# Side-chain swaps in a minibinder for a NifU domain protein

The target was the NIF system FeS cluster assembly NifU N-terminal domain-containing protein from the Parcubacteria group.

Target sequence: MSNSSLYRQEILDHARNPRNFGKLQKADASIHEANLSCGDEVTLYLKYKKDTVSEAAFEGRGCILCLAGASMLTEKITGKKINDMKKLKVENILKLFGSQITPSRQKCALLSFEALTKVANKL

Starting minibinder, 68 residues: QFLREAREALKGEDPELREAMEREFAKHPYPDDTVLSISVDTPSAVYKVNFFFDDDGNLVLRVRRIPN

Structure prediction before any mutation:
Amino acid sequence: MSNSSLYRQEILDHARNPRNFGKLQKADASIHEANLSCGDEVTLYLKYKKDTVSEAAFEGRGCILCLAGASMLTEKITGKKINDMKKLKVENILKLFGSQITPSRQKCALLSFEALTKVANKL
Amino acid sequence: QFLREAREALKGEDPELREAMEREFAKHPYPDDTVLSISVDTPSAVYKVNFFFDDDGNLVLRVRRIPN
């Protein structure tokens, strides 16, 4: 069971001080995902160096969970081997939020991971 | 709602940014709990725009201007 106070503070911090927000010049990959039911949108940008994700960035609008999720994901994958990035699963991403999220909120929280999965499938 | 507060926060910002943000606002509905992290292109600059909620629940704007 996660500490909901710590969970809310870390999520709020990522929404207020997004890591890696912005477009990447000459990104090697980018993909846009949207959740039509709630209006969340995210665009994920990646650069690779050899077999590693050298930079990750995002832009987005939506609920706090959507933007905080993108911020935490880009932080998690920067510096990661591409093959290790491709092994990430939903469970790994949900752990970043620290507590259980309702099914409807999981959709928002996972939007950037959906974008990542589509990028990874093209590699 | 979000749009009313966002427009209030944009008062006093560069006219180019305010115009570009109105075009952004016209593209999509914005639910009340919306936060935003985008880059907005204008003729003179790229603006990195962040809307978030402070501890009191007020919508806060943070802008960084990057001249062309």
């Amino acid at each position: 069971m996660s500490n909901s106070s710590l969970y809310r503070q870390e999520i709020l911090d990522h929404a207020r001080n997004p890591r890696n927000f912005g477009k990447l010049q000459k990104a090697d990959a980018s993909i846009h995902e949207a959740n039509l039911s709630c209006g969340d949108e995210v665009t994920l940008y990646l650069k690779y160096k050899k077999d590693t994700v050298s930079e990750a960035a995002f832009e987005g609008r939506g609920c706090i969970l959507c933007l905080a999720g993108a911020s935490m994901l880009t932080e998690k994958i920067t510096g990661k081997k591409i093959n290790d990035m491709k092994k990430l699963k939903v469970e790994n991403i949900l752990k970043l939020f620290g507590s259980q999220i309702t099914p409807s909120r999981q959709k928002c929280a996972l939007l950037s991971f959906e974008a990542l999965t589509k990028v990874a499938n093209k590699l | 709602q979000f749009l009313r507060e966002a427009r209030e926060a944009l008062k006093g910002e560069d006219p180019e940014l305010r115009e570009a943000m109105e075009r952004e606002f016209a593209k999509h509905p914005y639910p009340d709990d919306t936060v935003l992290s985008i880059s907005v292109d204008t003729p003179s600059a790229v603006y990195k725009v962040n809307f978030f909620f402070d501890d009191d629940g007020n919508l806060v704007l943070r802008v960084r201007r990057i001249p062309n």

All structures and binding outcomes here were predicted by computer, and none was measured.

## The binder's first strand and a nearby loop

Trial 1 made the swap p.Val35Phe, and computed binding went up sharply. Valine, in the first strand, had rested against target Ile64 and Leu67, with a backbone hydrogen bond to Gly62. Phenylalanine kept all of this and reached target Ala15, while binder Ser37 gained contact with target Phe58. The larger ring probably filled this hydrophobic patch better. This design became the current lead.

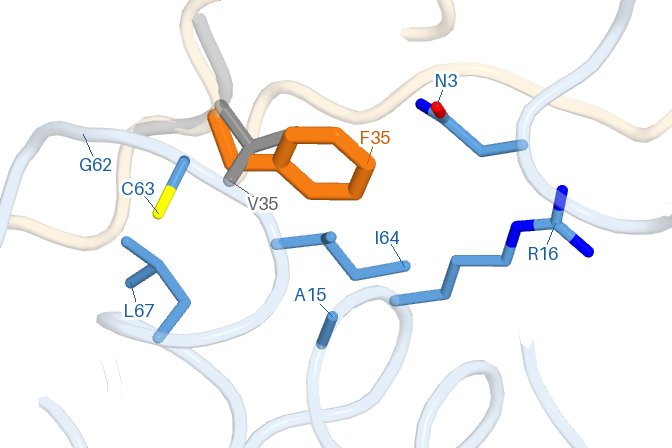
The p.Val35Phe swap near target Ala15, Gly62, Ile64 and Leu67, with the old side chain gray, the new one orange and target residues blue. The close-ups each come from a single predicted structure, whose polar contacts are dashed; only those that persist from model to model count as bonds in the text.

Trial 2 introduced p.Ser39Tyr further along the strand, with a strongly negative predicted effect. Serine had hydrogen-bonded to target Glu59 and the backbone of Lys23. The tyrosine design had no reliable modelled placement on the target, so crowding by the ring was only a guess.

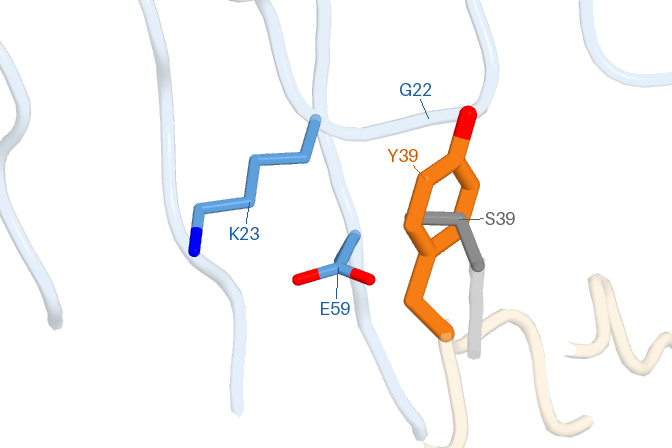
The p.Ser39Tyr swap beside target Gly22, Lys23 and Glu59.

In trial 3, p.Pro29Leu left computed binding essentially unchanged. The loop proline's backbone hydrogen bond to target Arg61 disappeared, and leucine found no lasting partner. New links from binder Glu24 to target Arg61 and from binder Ser39 to target Lys23 may have compensated. Proline stayed.

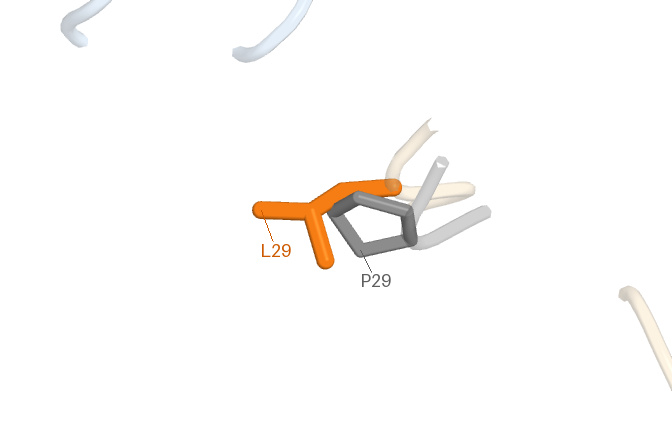
The p.Pro29Leu swap, with no target residue near enough to draw.

Trial 4, p.Phe35Asp, was expected to hurt a great deal. Aspartate retained the backbone bond to target Gly62 and contact with Leu67, but lost Ala15 and Ile64. A short, charged side chain probably covered the nonpolar patch poorly and was costly to remove from water.

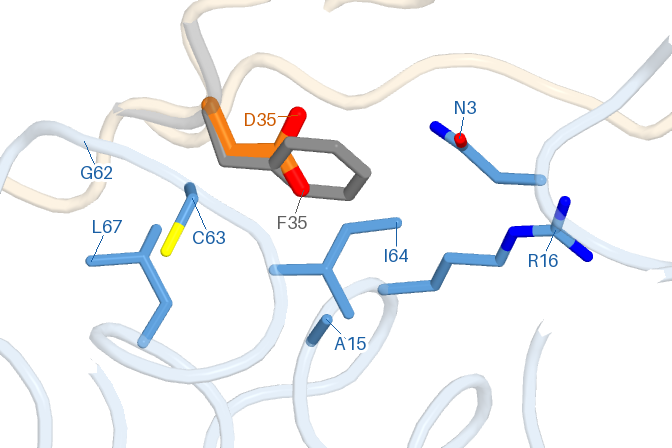
The p.Phe35Asp swap among target Ala15, Gly62, Ile64 and Leu67.

For p.Ile38Met in trial 5, the predicted effect was neutral. Both hydrophobic residues lay against target Glu59, suggesting that this strand position did not depend on isoleucine's branched shape. The current lead stood.

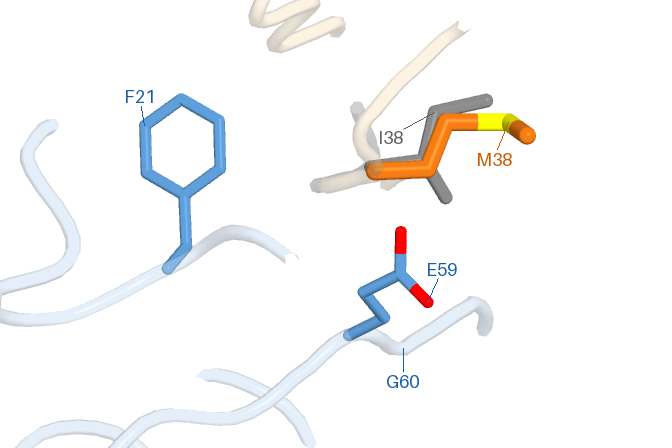
The p.Ile38Met swap near target Phe21, Glu59 and Gly60.

## The binder's second strand

Trial 6 brought in p.Phe52Tyr, and computed binding held level. Either ring leaned on target Arg16, a common pairing of aromatic and arginine side chains. The added hydroxyl found no new target partner, and the swap was not kept.

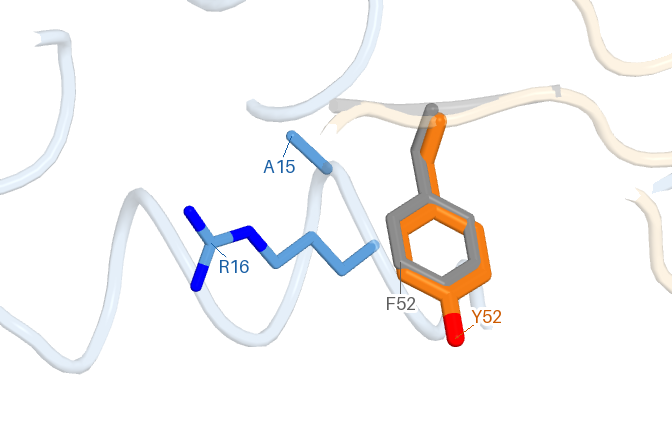
The p.Phe52Tyr swap next to target Ala15 and Arg16.

With p.Lys48Ala, the trial 7 design was expected to be a much weaker binder. Lysine had lain against target Phe21 and hydrogen-bonded to its backbone. Alanine still touched Phe21 but could not supply that bond, and binder Ser37 lost contact with target Phe58. Lysine's long stem and polar tip both seemed suited to this loop of the target.

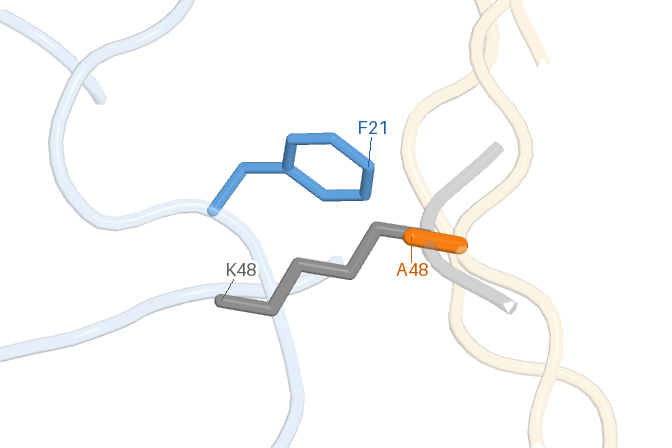
The p.Lys48Ala swap beside target Phe21.

## The binder's helices

In trial 8, p.Glu19Asp made little difference to computed binding. Neither acid, in the second helix, touched the target consistently. Binder Asn50 gained a hydrogen bond to the backbone of target Arg16 without apparent benefit, and glutamate remained.

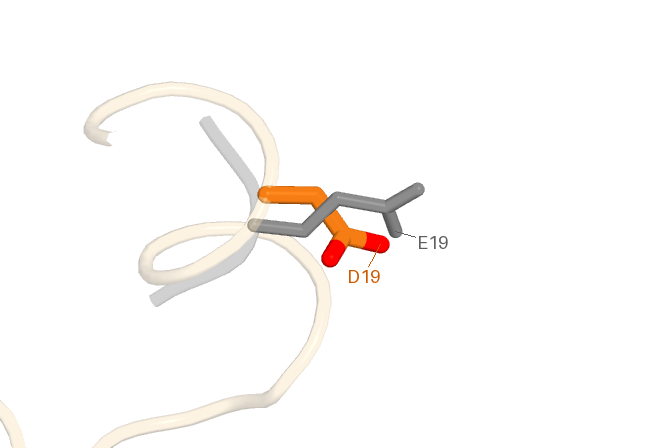
The p.Glu19Asp swap, with no target residue within drawing range.

Trial 9, p.Glu5Arg, had a positive predicted effect. This position in the first helix had no stable target contact before or after, so the contacts did not explain the gain. The design became the current lead, carrying Arg5 and Phe35.

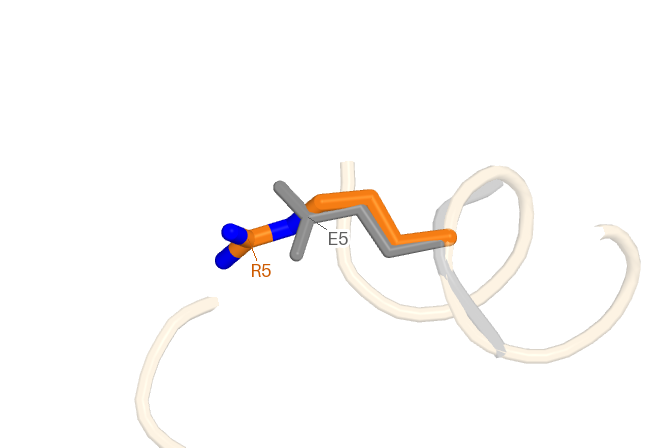
The p.Glu5Arg swap, with no target residue close enough to show.

## The binder's strands and the loop entering them

Trial 10 put p.Ser37Arg into the first strand, and computed binding fell steeply. Arginine kept serine's contacts with target Phe21 and Phe58 and its backbone bond to Gly60. It also reached target Pro18 and Leu67 and hydrogen-bonded to the backbone of Ala15. However, binder Ile38 lost target Glu59, and binder Ser39 lost its bond to the target Lys23 backbone. A bulky charge in this largely nonpolar space probably disturbed the neighbouring strand residues.

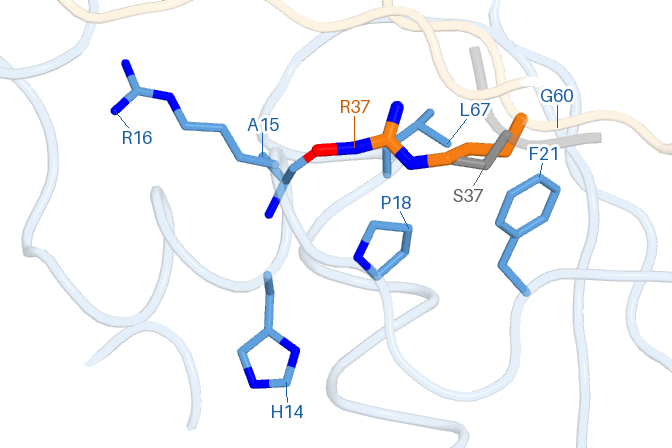
The p.Ser37Arg swap among target Ala15, Pro18, Phe21, Gly60 and Leu67.

The swap in trial 11, p.Thr34Asp, was expected to hurt. Threonine, in the loop entering the first strand, had only grazed target Arg61 and Gly62. Aspartate formed a salt bridge with Arg61 and settled against Gly62, but also approached target Asp40. Repulsion between the acids may have outweighed the bridge.

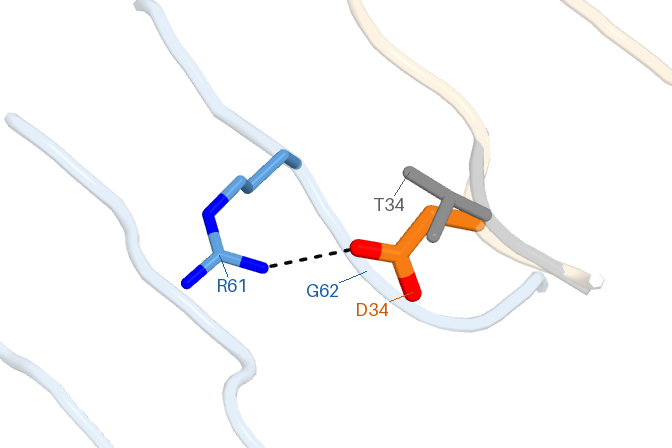
The p.Thr34Asp swap near target Arg61 and Gly62.

Trial 12 tested p.Phe52His, with a negligible predicted effect. Histidine rested on target Arg16 as phenylalanine and tyrosine had, suggesting that a flat ring of varying size or polarity would serve. The current lead kept phenylalanine.

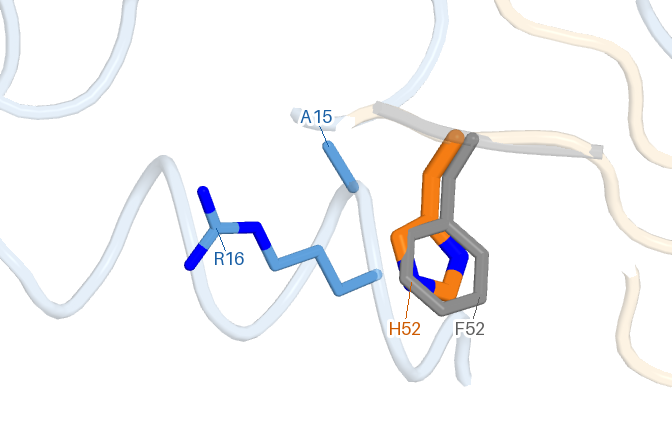
The p.Phe52His swap beside target Ala15 and Arg16.

Computed binding went down in trial 13, with p.Ser39Asn. Asparagine touched target Gly22 and kept the backbone bond to Glu59, but lost serine's other hydrogen bonds to Glu59 and Lys23. Binder Ser37 also lost target Phe58, and a new salt bridge from binder Asp41 to target Lys23 did not make up the difference. Polarity alone seemed insufficient without serine's compact shape.

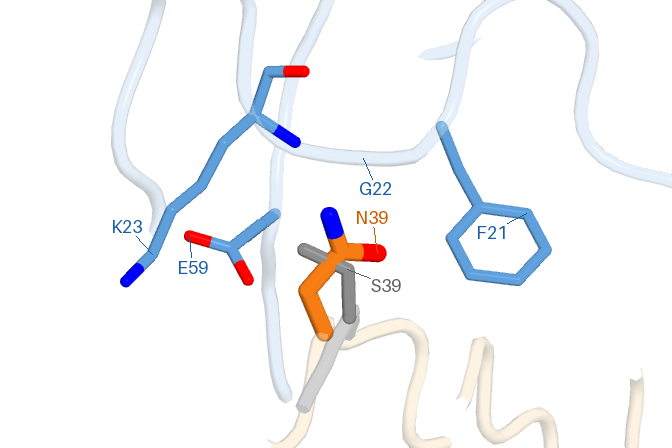
The p.Ser39Asn swap near target Phe21, Gly22, Lys23 and Glu59.

Trial 14 repeated p.Ser39Tyr, now alongside Arg5, and the design was again expected to be a far weaker binder. Serine's hydrogen bonds with target Lys23 and Glu59 gave way to a complex too uncertain to interpret.

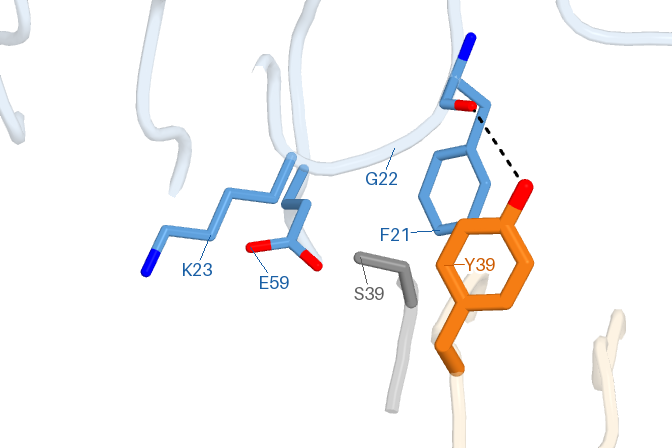
The p.Ser39Tyr swap alongside target Phe21, Gly22, Lys23 and Glu59.

For trial 15, p.Ser39Arg, the predicted effect was strongly negative. Arginine extended to target Gln25 and, of serine's hydrogen bonds, kept only the backbone one to Glu59. It made no salt bridge with that acid. Every replacement tried here was larger than serine, which suggested that the site needed a short side chain to place a hydroxyl precisely.

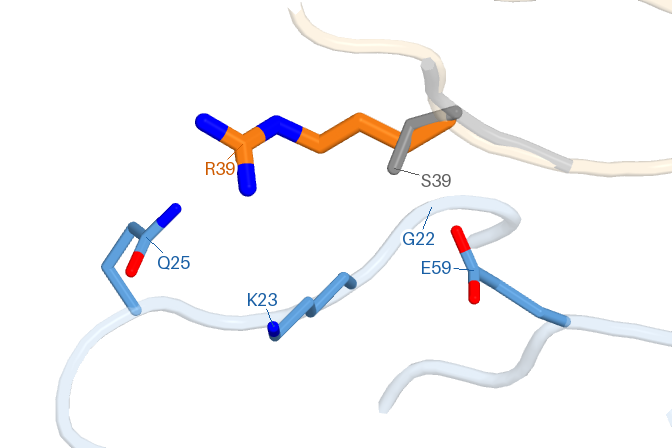
The p.Ser39Arg swap near target Gly22, Lys23, Gln25 and Glu59.

Trial 16 placed p.Asn50Tyr in the second strand, and computed binding stayed about the same. Asparagine had touched target Pro18; tyrosine added Ala15, Phe21 and Leu67, and hydrogen-bonded to the Ala15 backbone. Binder Thr34 and Ser37 gained contacts too, but binder Phe35 lost target Ala15, Ser37 lost target Phe21, and Pro29 lost its bond to target Arg61. The ring seemed largely to take over surface its neighbours already covered, and it was not adopted.

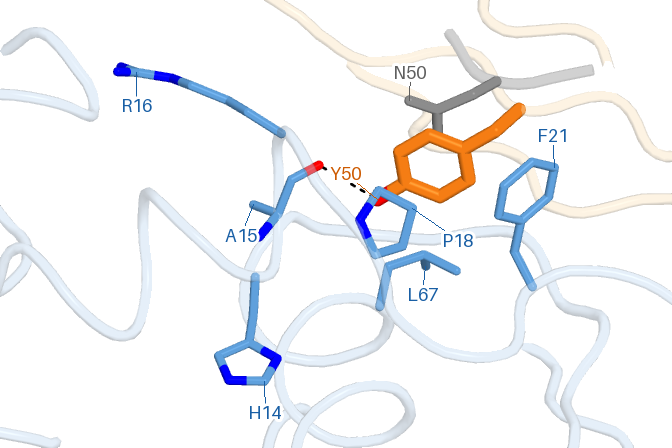
The p.Asn50Tyr swap among target Ala15, Pro18, Phe21 and Leu67.

In trial 17, p.Ser37Ala was expected to help. Alanine preserved serine's contacts with target Phe21 and Phe58 and the backbone bond to Gly60, although binder Arg62 lost a hydrogen bond to target Asn17. A methyl group probably suited the aromatic surroundings better than a hydroxyl, while avoiding arginine's bulk and charge. Ala37 joined Arg5 and Phe35 in the current lead.

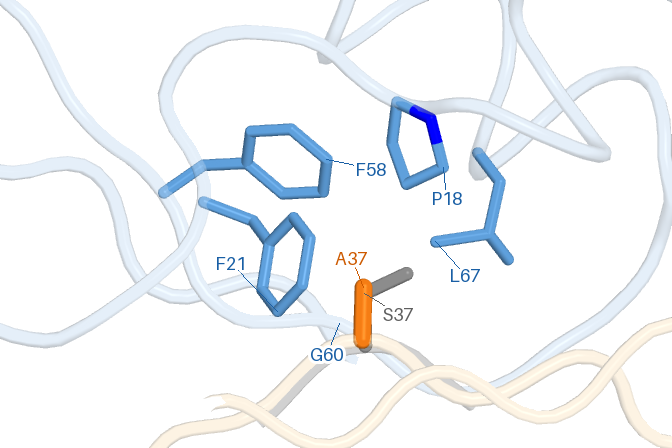
The p.Ser37Ala swap near target Pro18, Phe21, Phe58, Gly60 and Leu67.

Trial 18 made the loop swap p.His28Tyr, and computed binding barely moved. Histidine had both lain against and hydrogen-bonded to target Arg61. Tyrosine lost the bond but kept the contact and added target Glu41, apparently an even exchange. Histidine was retained.

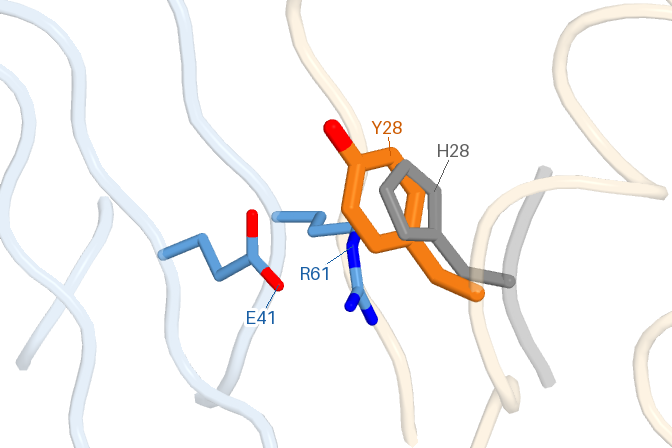
The p.His28Tyr swap beside target Glu41 and Arg61.

## The whole interface

The best design came from trial 17 and combined p.Glu5Arg, p.Val35Phe and p.Ser37Ala. Its interface was modelled with confidence, and it was expected to be a much stronger binder than the starting design.

Final sequence: QFLRRAREALKGEDPELREAMEREFAKHPYPDDTFLAISVDTPSAVYKVNFFFDDDGNLVLRVRRIPN

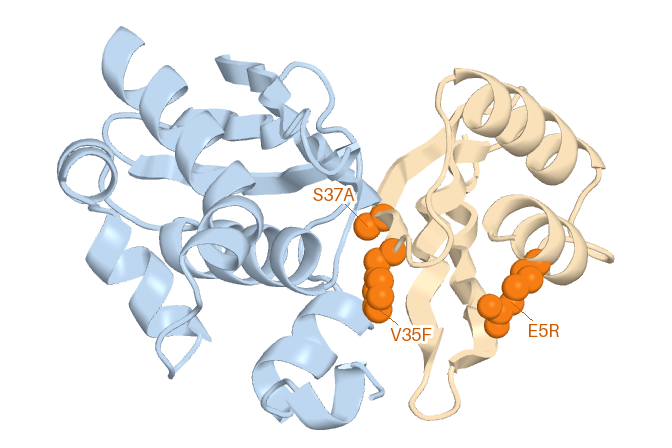
The final complex, with the target pale blue, the binder pale orange and the side chains that differ from the start as orange spheres.

## What this target wants from a binder

The predictions favored a binder strand paired through its backbone with target Glu59, Gly60 and Gly62. Along it, they favored a large hydrophobic ring at position 35 against target Ala15, Ile64 and Leu67, a small nonpolar residue at 37 against Phe21 and Phe58, and serine at 39 bonding to Lys23 and Glu59. On the second strand, they favored lysine over alanine at 48, where it held target Phe21.

Target Arg16 accepted each ring tried at binder position 52, and positions 28, 29, 38 and 50 tolerated their swaps. Binder Tyr30 and Leu36 against target Arg61, and binder Phe53, Asp55 and Arg62 bonding to target Arg16, also contributed contacts but were untested. Arginine was favored at binder position 5 for no evident structural reason.

The predictions argued against aspartate at binder position 35, arginine at 37, larger side chains at 39, and an acid at 34 near target Asp40. Added contacts brought no predicted gain when neighbouring residues lost theirs.